Q: The starting design is a nanobody against a GNAT family acetyltransferase from Bacillota.

The target sequence is: MEDIMIRRFKVEDAKEGSALIKRTLYEVNSKDYEDRFLEDSSIQLSENDLIERAEKNNYYICEENEKIVGIGGIGSYCGKEDEAYIMSVFVLPEYIGKGIGRNIVETLEKDEYALRGNRIEVASSITAVGFYKEMGYRFKNNDSRLNEVEQNYRMEKFLK

The nanobody sequence is: QVQLQESGGGLVQPGGSLRLSCAASGSISSIFAMGWYRQVPGKERELVATINNPDTTEFADSARGRFTISRGNAKNTVYLQMNNLKPEDTAVYYCWSDGFLGIFPGTWGQGTQVTVSS

Computed backbone of the complex, before any changes:
């Protein structure tokens, strides 16, 4: 029986959360991205950057036995009151495939940002497209082409 | 934190041209991609053109062939050359920089108005 809990992010989570994102980018996402796209990946992932984003958005962490094993955030899409944007969904490499990502996204979909509107958008990494499809997300405007500039896919889900 | 400053908007007649500029400041070494989105009142913000560090570009269908995106000598400036402008190009144009491969929402400028009217 796993002791897994999802709760709101706190400032004291920032160091461990930042380290989780950095580690997961390099260990998991490097399989789908060339090194030239990942070289600067760690620069914007400071503890302070995460704290600032969590002040403006609702971030959640997933704990197992007091260890942070996953993170995710949600906020307004472009400042709109009726559309949400999911951000920063990461699960530690050794915890992938255990339903943690699903639990995090399901929690985000019940957040006030999601419930006040009818559309959620996410910029999915190449690695995560299959996961978001399983969560019921579809390519925005039915455009399944990789955005070659951003190296991601824009995906969306309508809640109503 | 990255700050974005647009310039170059204005009023132009159909068939005319404008060049938009955007300068980034702050934590600019971490910018991977920059570009332009636009918004017509009452509609959602839409892609116009983006460019990344290896100079890969992406254009909206409505902009392809008429607009060109380029970077300045420093990596912190992006330009949008808009030719053969049409009334439907009228919008507020926002500079955008990525949130690091889409992991974060990205950063937006304050916007610059482009008006195409006879």
């Amino acid at each position: 029986m796993e002791d897994i809990m999802i709760r709101r992010f706190k400032v004291e989570d920032a160091k461990e959360g930042s380290a989780l994102i950095k580690r997961t980018l390099y260990e998991v996402n490097s399989k789908d991205y060339e090194d030239r796209f990942l070289e600067d990946s760690s620069i914007q992932l400071s503890e302070n950057d995460l704290i600032e984003r969590a002040e403006k958005n609702n971030y959640y962490i997933c704990e197992e036995n007091e260890k942070i094993v996953g993170i995710g955030g949600i906020g307004s899409y472009c400042g709109k009151e009726d559309e949400a944007y999911i951000m920063s969904v990461f699960v530690l490499p050794e915890y992938i495939g255990k339903g943690i990502g699903r639990n995090i996204v399901e929690t985000l979909e019940k957040d006030e940002y999601a419930l006040r509107g009818n559309r959620i958008e996410v910029a999915s990494s190449i690695t995560a497209v299959g996961f978001y499809k399983e969560m019921g997300y579809r390519f925005k405007n039915n455009d399944s082409r990789l955005n070659e500039v951003e190296q991601n896919y824009r995906m969306e889900k309508f809640l109503k | 934190q990255v700050q974005l400053q647009e310039s170059g908007g204005g009023l132009v007649q159909p068939g005319g041209s404008l060049r938009l500029s955007c300068a980034a400041s702050g934590s600019i070494s971490s910018i991977f991609a920059m570009g332009w989105y636009r918004q017509v009142p009452g509609k959602e913000r839409e892609l116009v053109a983006t460019i990344n560090n290896p100079d890969t570009t992406e254009f909206a269908d409505s902009a392809r062939g008429r607009f060109t995106i380029s970077r300045g000598n420093a990596k912190n400036t992006v330009y949008l050359q808009m030719n053969n402008l049409k009334p439907e190009d009228t919008a507020v144009y926002y500079c955008w920089s990525d949130g690091f491969l889409g992991i974060f929402p990205g950063t937006w400028g304050q916007g610059t108005q482009v008006t195409v009217s006879s």

How does it sit?

A: Its CDR3 lays Ile103 against target Leu25, Ser88 and Phe90, and Phe104 against target Leu45 and Arg53. CDR2 meets the target loop carrying Glu148 and Val149. Numbering is sequential along each chain, not by an antibody scheme. All structures and binding outcomes here are computed, with no experiment behind them.

Q: Binder Thr56 rests on target Glu148, while binder Glu58 grazes target Asn147 and Val149. Would T56I with E58I make a stronger or weaker binder?

A: Much stronger, by prediction, and this becomes the working design. Ile56 adds target Phe37, and Ile58 settles against target Glu148 and Val149. Added nonpolar packing and one less acid near an acidic loop may both help.

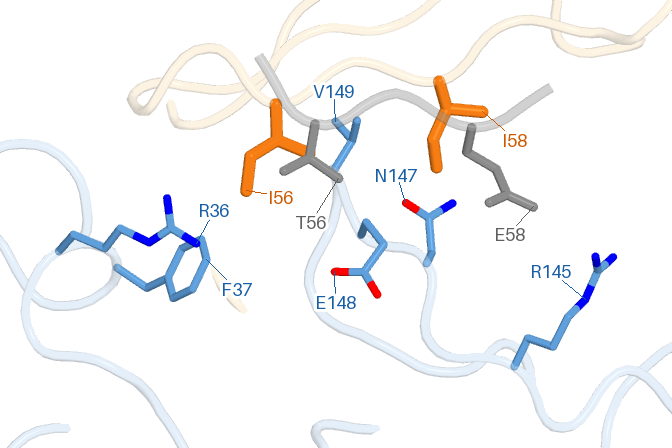
T56I and E58I are shown near target Phe37, Glu148 and Val149, with old side chains gray, new ones orange and target residues blue. Throughout, dashed lines are the polar contacts of just the one model drawn; the text counts only contacts that most of the models share.

Q: Binder Asn53 skims target Ser41 and Ser42; binder Ile103 contacts target Ile21, Leu25, Leu45 and Phe90. Up, down or flat with N53T and I103T?

A: Predicted binding is flat, so neither is kept. Thr53 meets target Asp40. Thr103 loses target Ile21 and Leu25 but gains a backbone hydrogen bond to target Arg53, so the changes may offset each other.

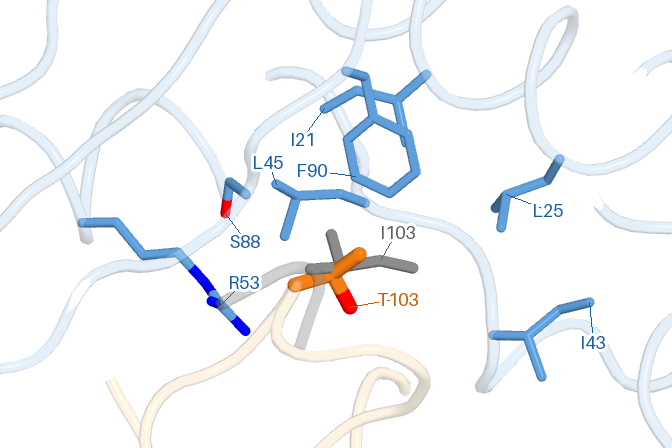
I103T is shown among target Ile21, Leu25, Leu45, Arg53 and Phe90.

Q: Binder Ile58 lies against target Glu148 and Val149. True or false: I58T strengthens binding.

A: False; modelled binding weakens, and Ile58 stays. Threonine only brushes target Val149, suggesting that the larger nonpolar side chain contributes through its own packing.

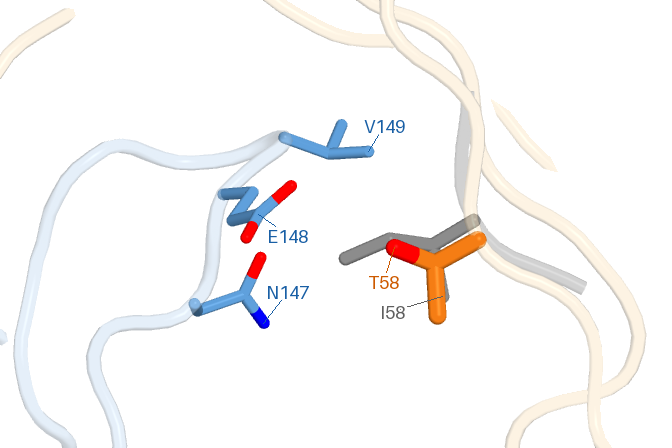
I58T is shown beside target Asn147, Glu148 and Val149.

Q: Binder Ala33 grazes target Val149, Ile56 contacts target Phe37 and Glu148, and Gly102 skims target Met87 and Ser88. Stronger or weaker with A33V, I56L and G102I?

A: Far weaker in the prediction, so all are dropped. No reliable pose emerges. Isoleucine might crowd the space around binder Gly102, but no single mutation can be blamed.

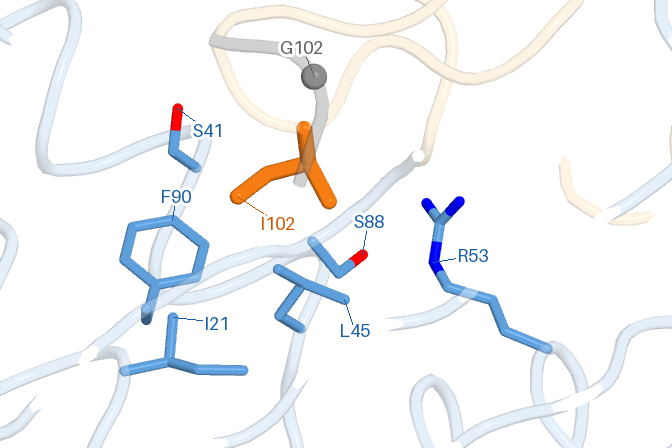
G102I is shown with target Leu45, Arg53, Ser88 and Phe90.

Q: Binder Phe104 leans on target Leu45 and Arg53. Does F104L send binding up, down or leave it flat?

A: Flat, as computed, and Phe104 stays. Leucine hardly reaches either partner, but the backbones of binder Gly102 and Ile103 gain hydrogen bonds to target Arg53, which may compensate.

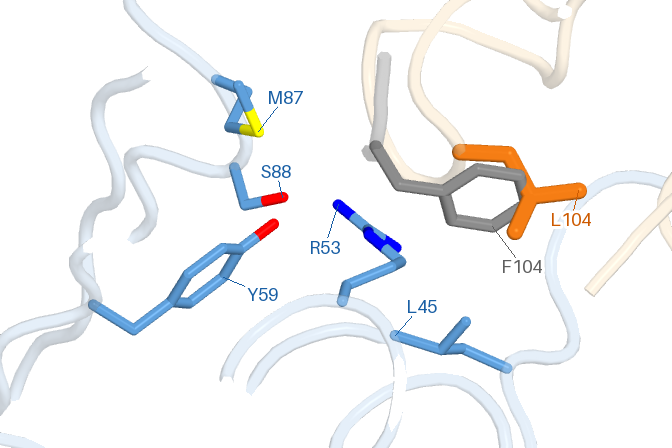
F104L is shown near target Leu45, Arg53 and Tyr59.

Q: Binder Ile56 touches target Phe37 and Glu148, Thr57 brushes target Val149, and Phe100 nestles among target Tyr33, Phe37, Leu38 and Gln151. True or false: I56F, T57V and F100Y together strengthen binding.

A: False; predicted binding falls sharply, and the working design stands. Extra bulk near target Phe37 is a possible cause, but there is no dependable pose to show it.

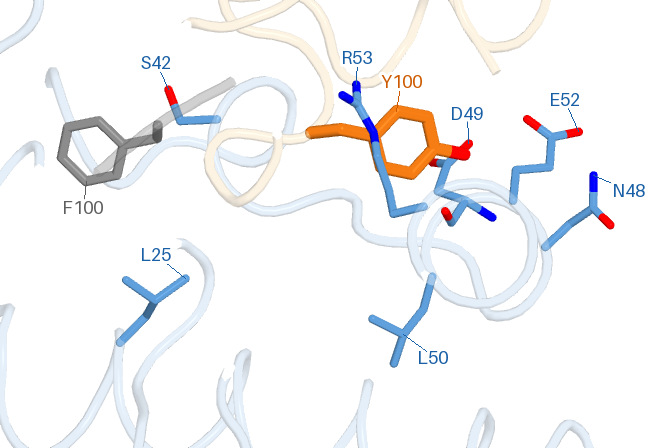
F100Y is laid onto the earlier design's pose, with target Leu25, Ser42, Asp49 and Arg53 drawn.

Q: Binder Pro54 sits against target Arg36 and Phe37. Would P54K make a stronger or weaker binder?

A: Stronger, the prediction says, and it joins the working design. Lys54 keeps both contacts, hydrogen-bonds to the backbone of target Arg36 and forms a salt bridge with target Asp40. Its reach and charge probably suit this helix.

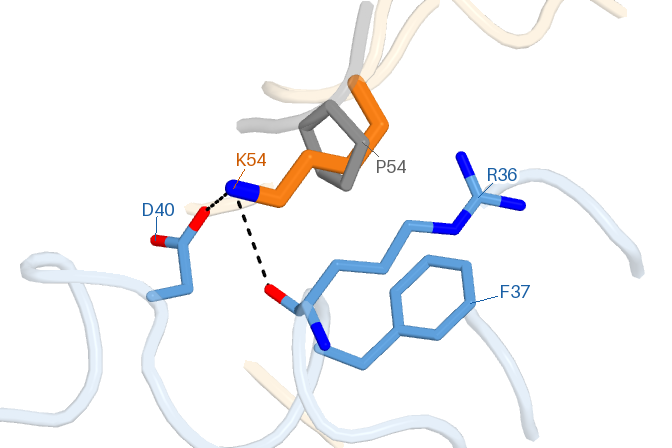
P54K is shown against target Arg36, Phe37 and Asp40.

Q: Binder Leu101 contacts target Tyr33, Ser125 and Gln151, and the binder's Gly102 backbone hydrogen-bonds to target Tyr85. Up, down or flat for L101N with G102E?

A: Down, as modelled, so neither is retained. Asn101 hydrogen-bonds to target Tyr85 and Glu150, and Glu102 to target Ser88 and Ser125. These bonds apparently fail to repay the loss of leucine's packing and of binder Lys54's hold on target Arg36 and Phe37.

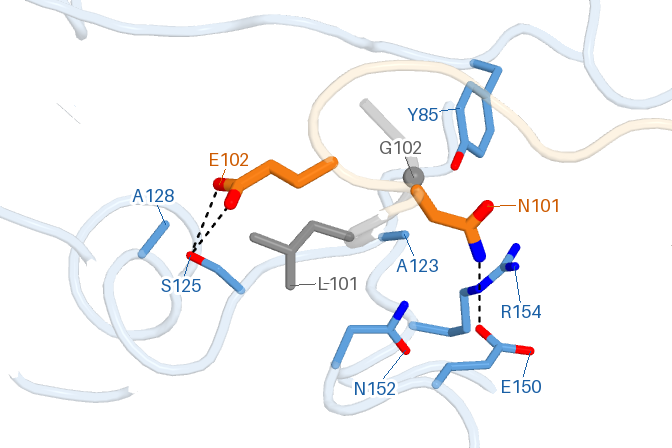
L101N and G102E are shown with target Tyr85, Ala123, Ser125 and Glu150.

Q: Binder Lys54 pairs with target Asp40, and Phe104 rests on target Leu45 and Arg53. True or false: K54Q with F104W strengthens binding.

A: False; expected binding is essentially unchanged, and neither is adopted. Gln54 keeps target Arg36 and Phe37 but lacks the salt bridge, while Trp104 extends to target Gln44, Asp49 and Leu50. A loss and a gain may cancel, or both may be minor.

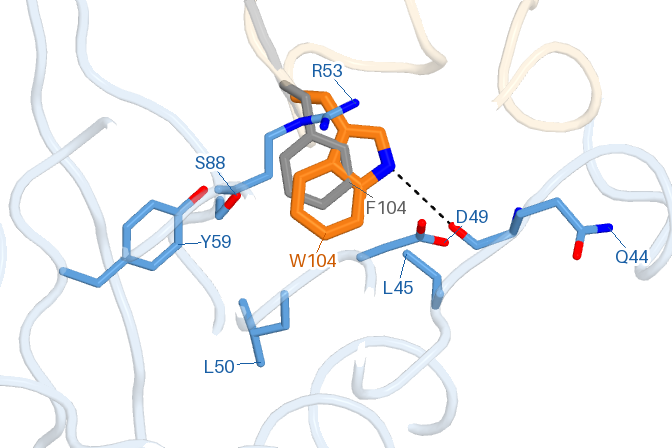
F104W is shown among target Gln44, Leu45, Asp49, Leu50 and Arg53.

Q: Binder Asn52 hydrogen-bonds to the backbone of target Val149, which binder Thr57 grazes, and Leu101 touches target Tyr33, Ser125 and Gln151. Stronger or weaker with N52F, T57F and L101H?

A: Much weaker by prediction, with no trustworthy pose, so none carries forward. Phenylalanine cannot make asparagine's side-chain hydrogen bond, which could matter, although the other mutations may contribute.

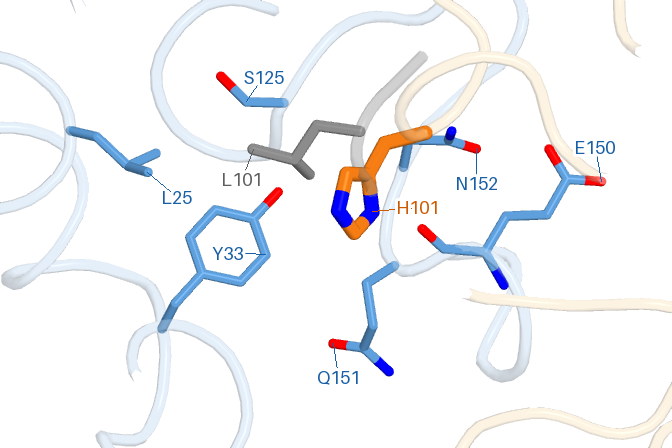
L101H is overlaid on the earlier design's pose near target Tyr33, Ser125 and Gln151.

Q: Binder Ala33 just reaches target Val149, while Ile103 hydrogen-bonds to target Ser88 and presses on target Phe90. Up, down or flat for A33V with I103L?

A: Computed binding goes down, and both are discarded. Val33 meets target Val149 and Glu150, but binder Thr50 loses its contact there. Leu103 keeps target Phe90 yet loses the backbone-to-backbone bond with target Ser88. Either disturbance could be responsible.

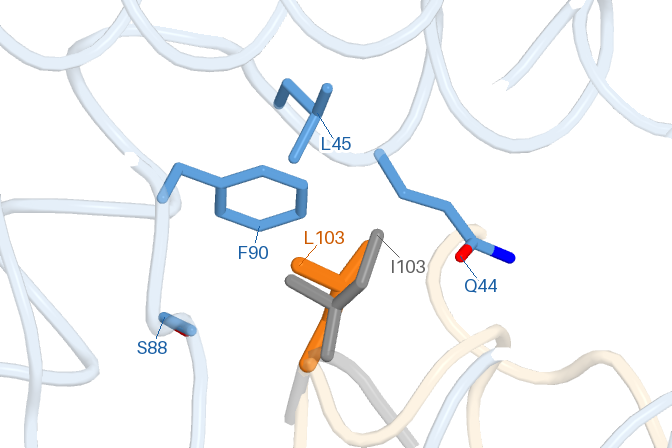
I103L is shown beside target Leu45, Ser88 and Phe90.

Q: Binder Ile56 contacts target Phe37 and Glu148; Phe100 now touches target Phe37, Leu38 and Ile43; Leu101 meets target Tyr33, Ser125 and Gln151. True or false: I56T, F100W and L101E strengthen binding.

A: False; predicted binding is far weaker, so the working design holds. Trp100 reaches target Leu25 and Tyr33, and Glu101 forms a salt bridge with target Arg154. However, leucine's contacts vanish, and binder Thr56 and Lys54 both lose target Phe37. The lost packing plausibly outweighs the new charge pair.

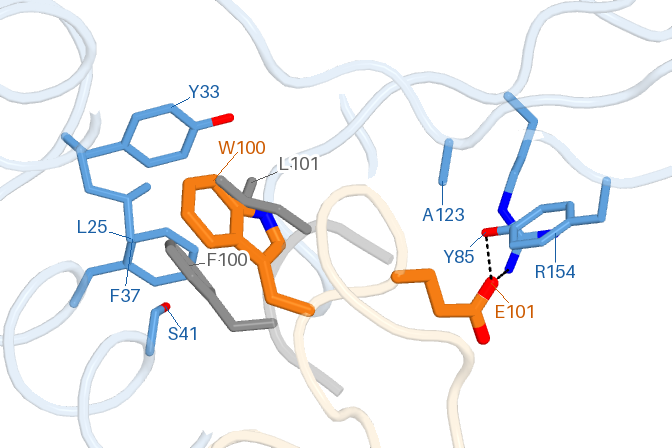
F100W and L101E are shown with target Leu25, Tyr33, Phe37, Tyr85 and Arg154.

Q: Binder Pro105 lies on target Tyr85 and Met87. Would P105Q be stronger or weaker?

A: Neither; modelled binding is comparable, and proline stays. Gln105 loses target Met87 but hydrogen-bonds to target Arg53, Ser76 and Cys78. Such bonds replace ones made with water, so the net gain may be negligible.

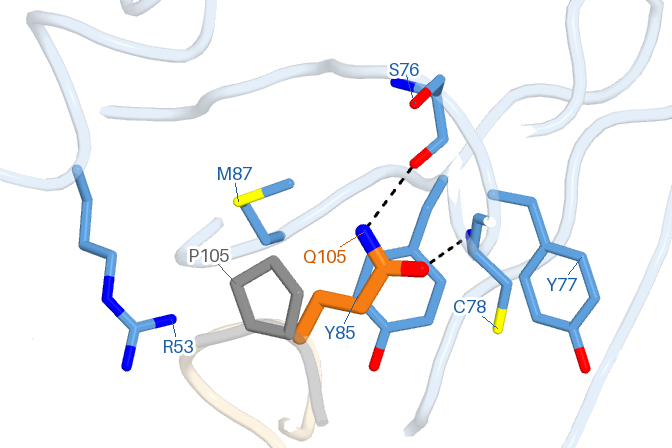
P105Q is shown near target Ser76, Tyr77, Cys78, Tyr85 and Met87.

Q: Binder Ser30 skims target Ser42 and Gln44. Binder Asp98 pairs with target Arg154 but lies near target Glu150, and binder Gly99 has no steady contact. Up, down or flat with S30T, D98T and G99P?

A: Up, by prediction, and all three enter the working design. Thr30 only grazes target Asp49, Thr98 brushes target Glu150, and Pro99 has no lasting partner. Elsewhere, binder Glu44 gains a salt bridge with target Lys80, and Phe104 reaches target Leu50. The mutated residues' own contacts explain little; relieved repulsion or a stiffer CDR3 might help.

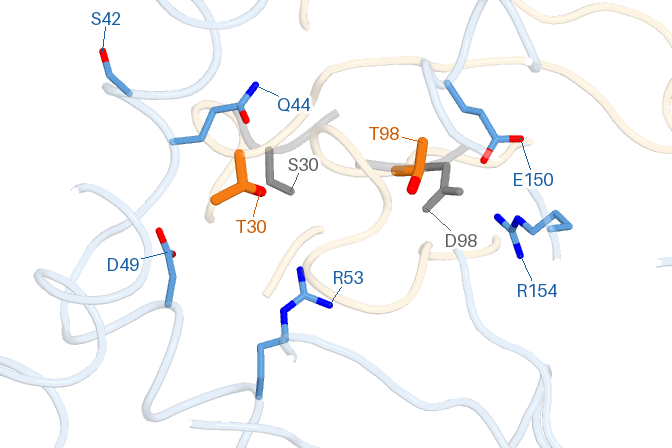
S30T and D98T are shown with target Gln44, Asp49, Glu150 and Arg154.

Q: Binder Thr30 grazes target Asp49, Asn52 hydrogen-bonds to the backbone of target Glu148 and Val149, and Leu101 contacts target Tyr33, Ser125 and Gln151. True or false: T30S, N52T and L101D strengthen binding.

A: False; expected binding drops steeply, and none is kept. No convincing pose emerges. Losing asparagine's bonds or placing an acid near target Glu150 could each be costly.

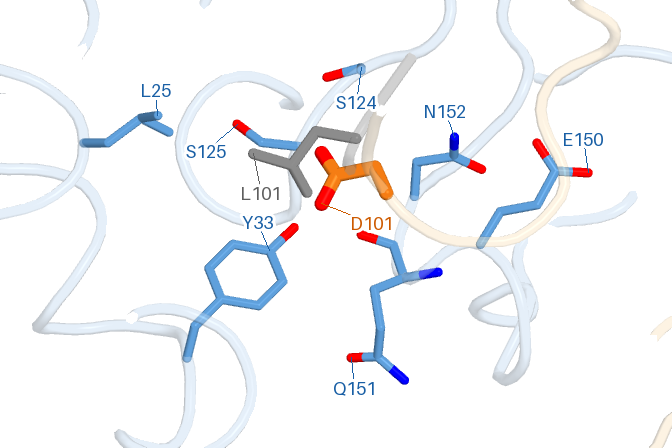
L101D is placed on the earlier design's pose near target Tyr33, Ser125, Glu150 and Gln151.

Q: Which design comes out best overall?

A: The one carrying S30T, P54K, T56I, E58I, D98T and G99P. It has a confidently modelled interface and is predicted to bind far better than the start.

Its sequence is: QVQLQESGGGLVQPGGSLRLSCAASGSISTIFAMGWYRQVPGKERELVATINNKDITIFADSARGRFTISRGNAKNTVYLQMNNLKPEDTAVYYCWSTPFLGIFPGTWGQGTQVTVSS

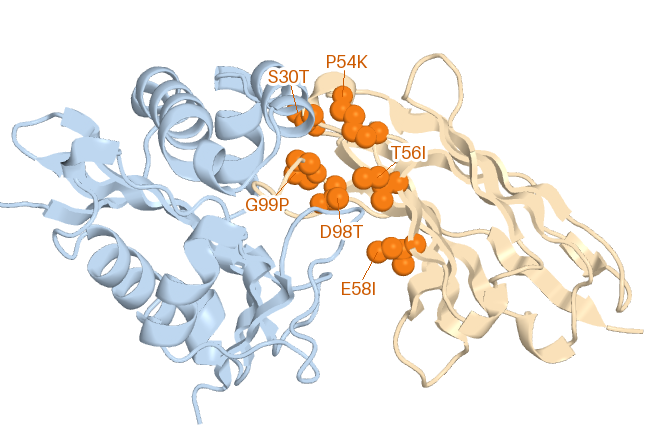
The whole final complex shows the target in pale blue and the binder in pale orange, with side chains that differ from the start as orange spheres.

Q: What does this target want from a binder?

A: In CDR2, the predictions favor isoleucines at 56 and 58, covering target Phe37, Glu148 and Val149, with binder Asn52 bonding to that loop's backbone. At 54 they favor lysine reaching toward target Asp40, though glutamine is tolerated alongside F104W.

In CDR3, they favor nonpolar Phe100 and Leu101 beside target Tyr33 and Gln151, a small Gly102, and Ile103 bonded to target Ser88 and packed against target Phe90. Binder positions 104 and 105 are more forgiving, and Thr30, Thr98 and Pro99 are supported only as a set.

The predictions disfavor shrinking binder Ile58 to threonine. Every design that makes position 101 polar or charged, or replaces Asn52 or Gly102, also fares worse, though always with other mutations present. Trading established packing for extra hydrogen bonds or salt bridges brings no predicted gain here.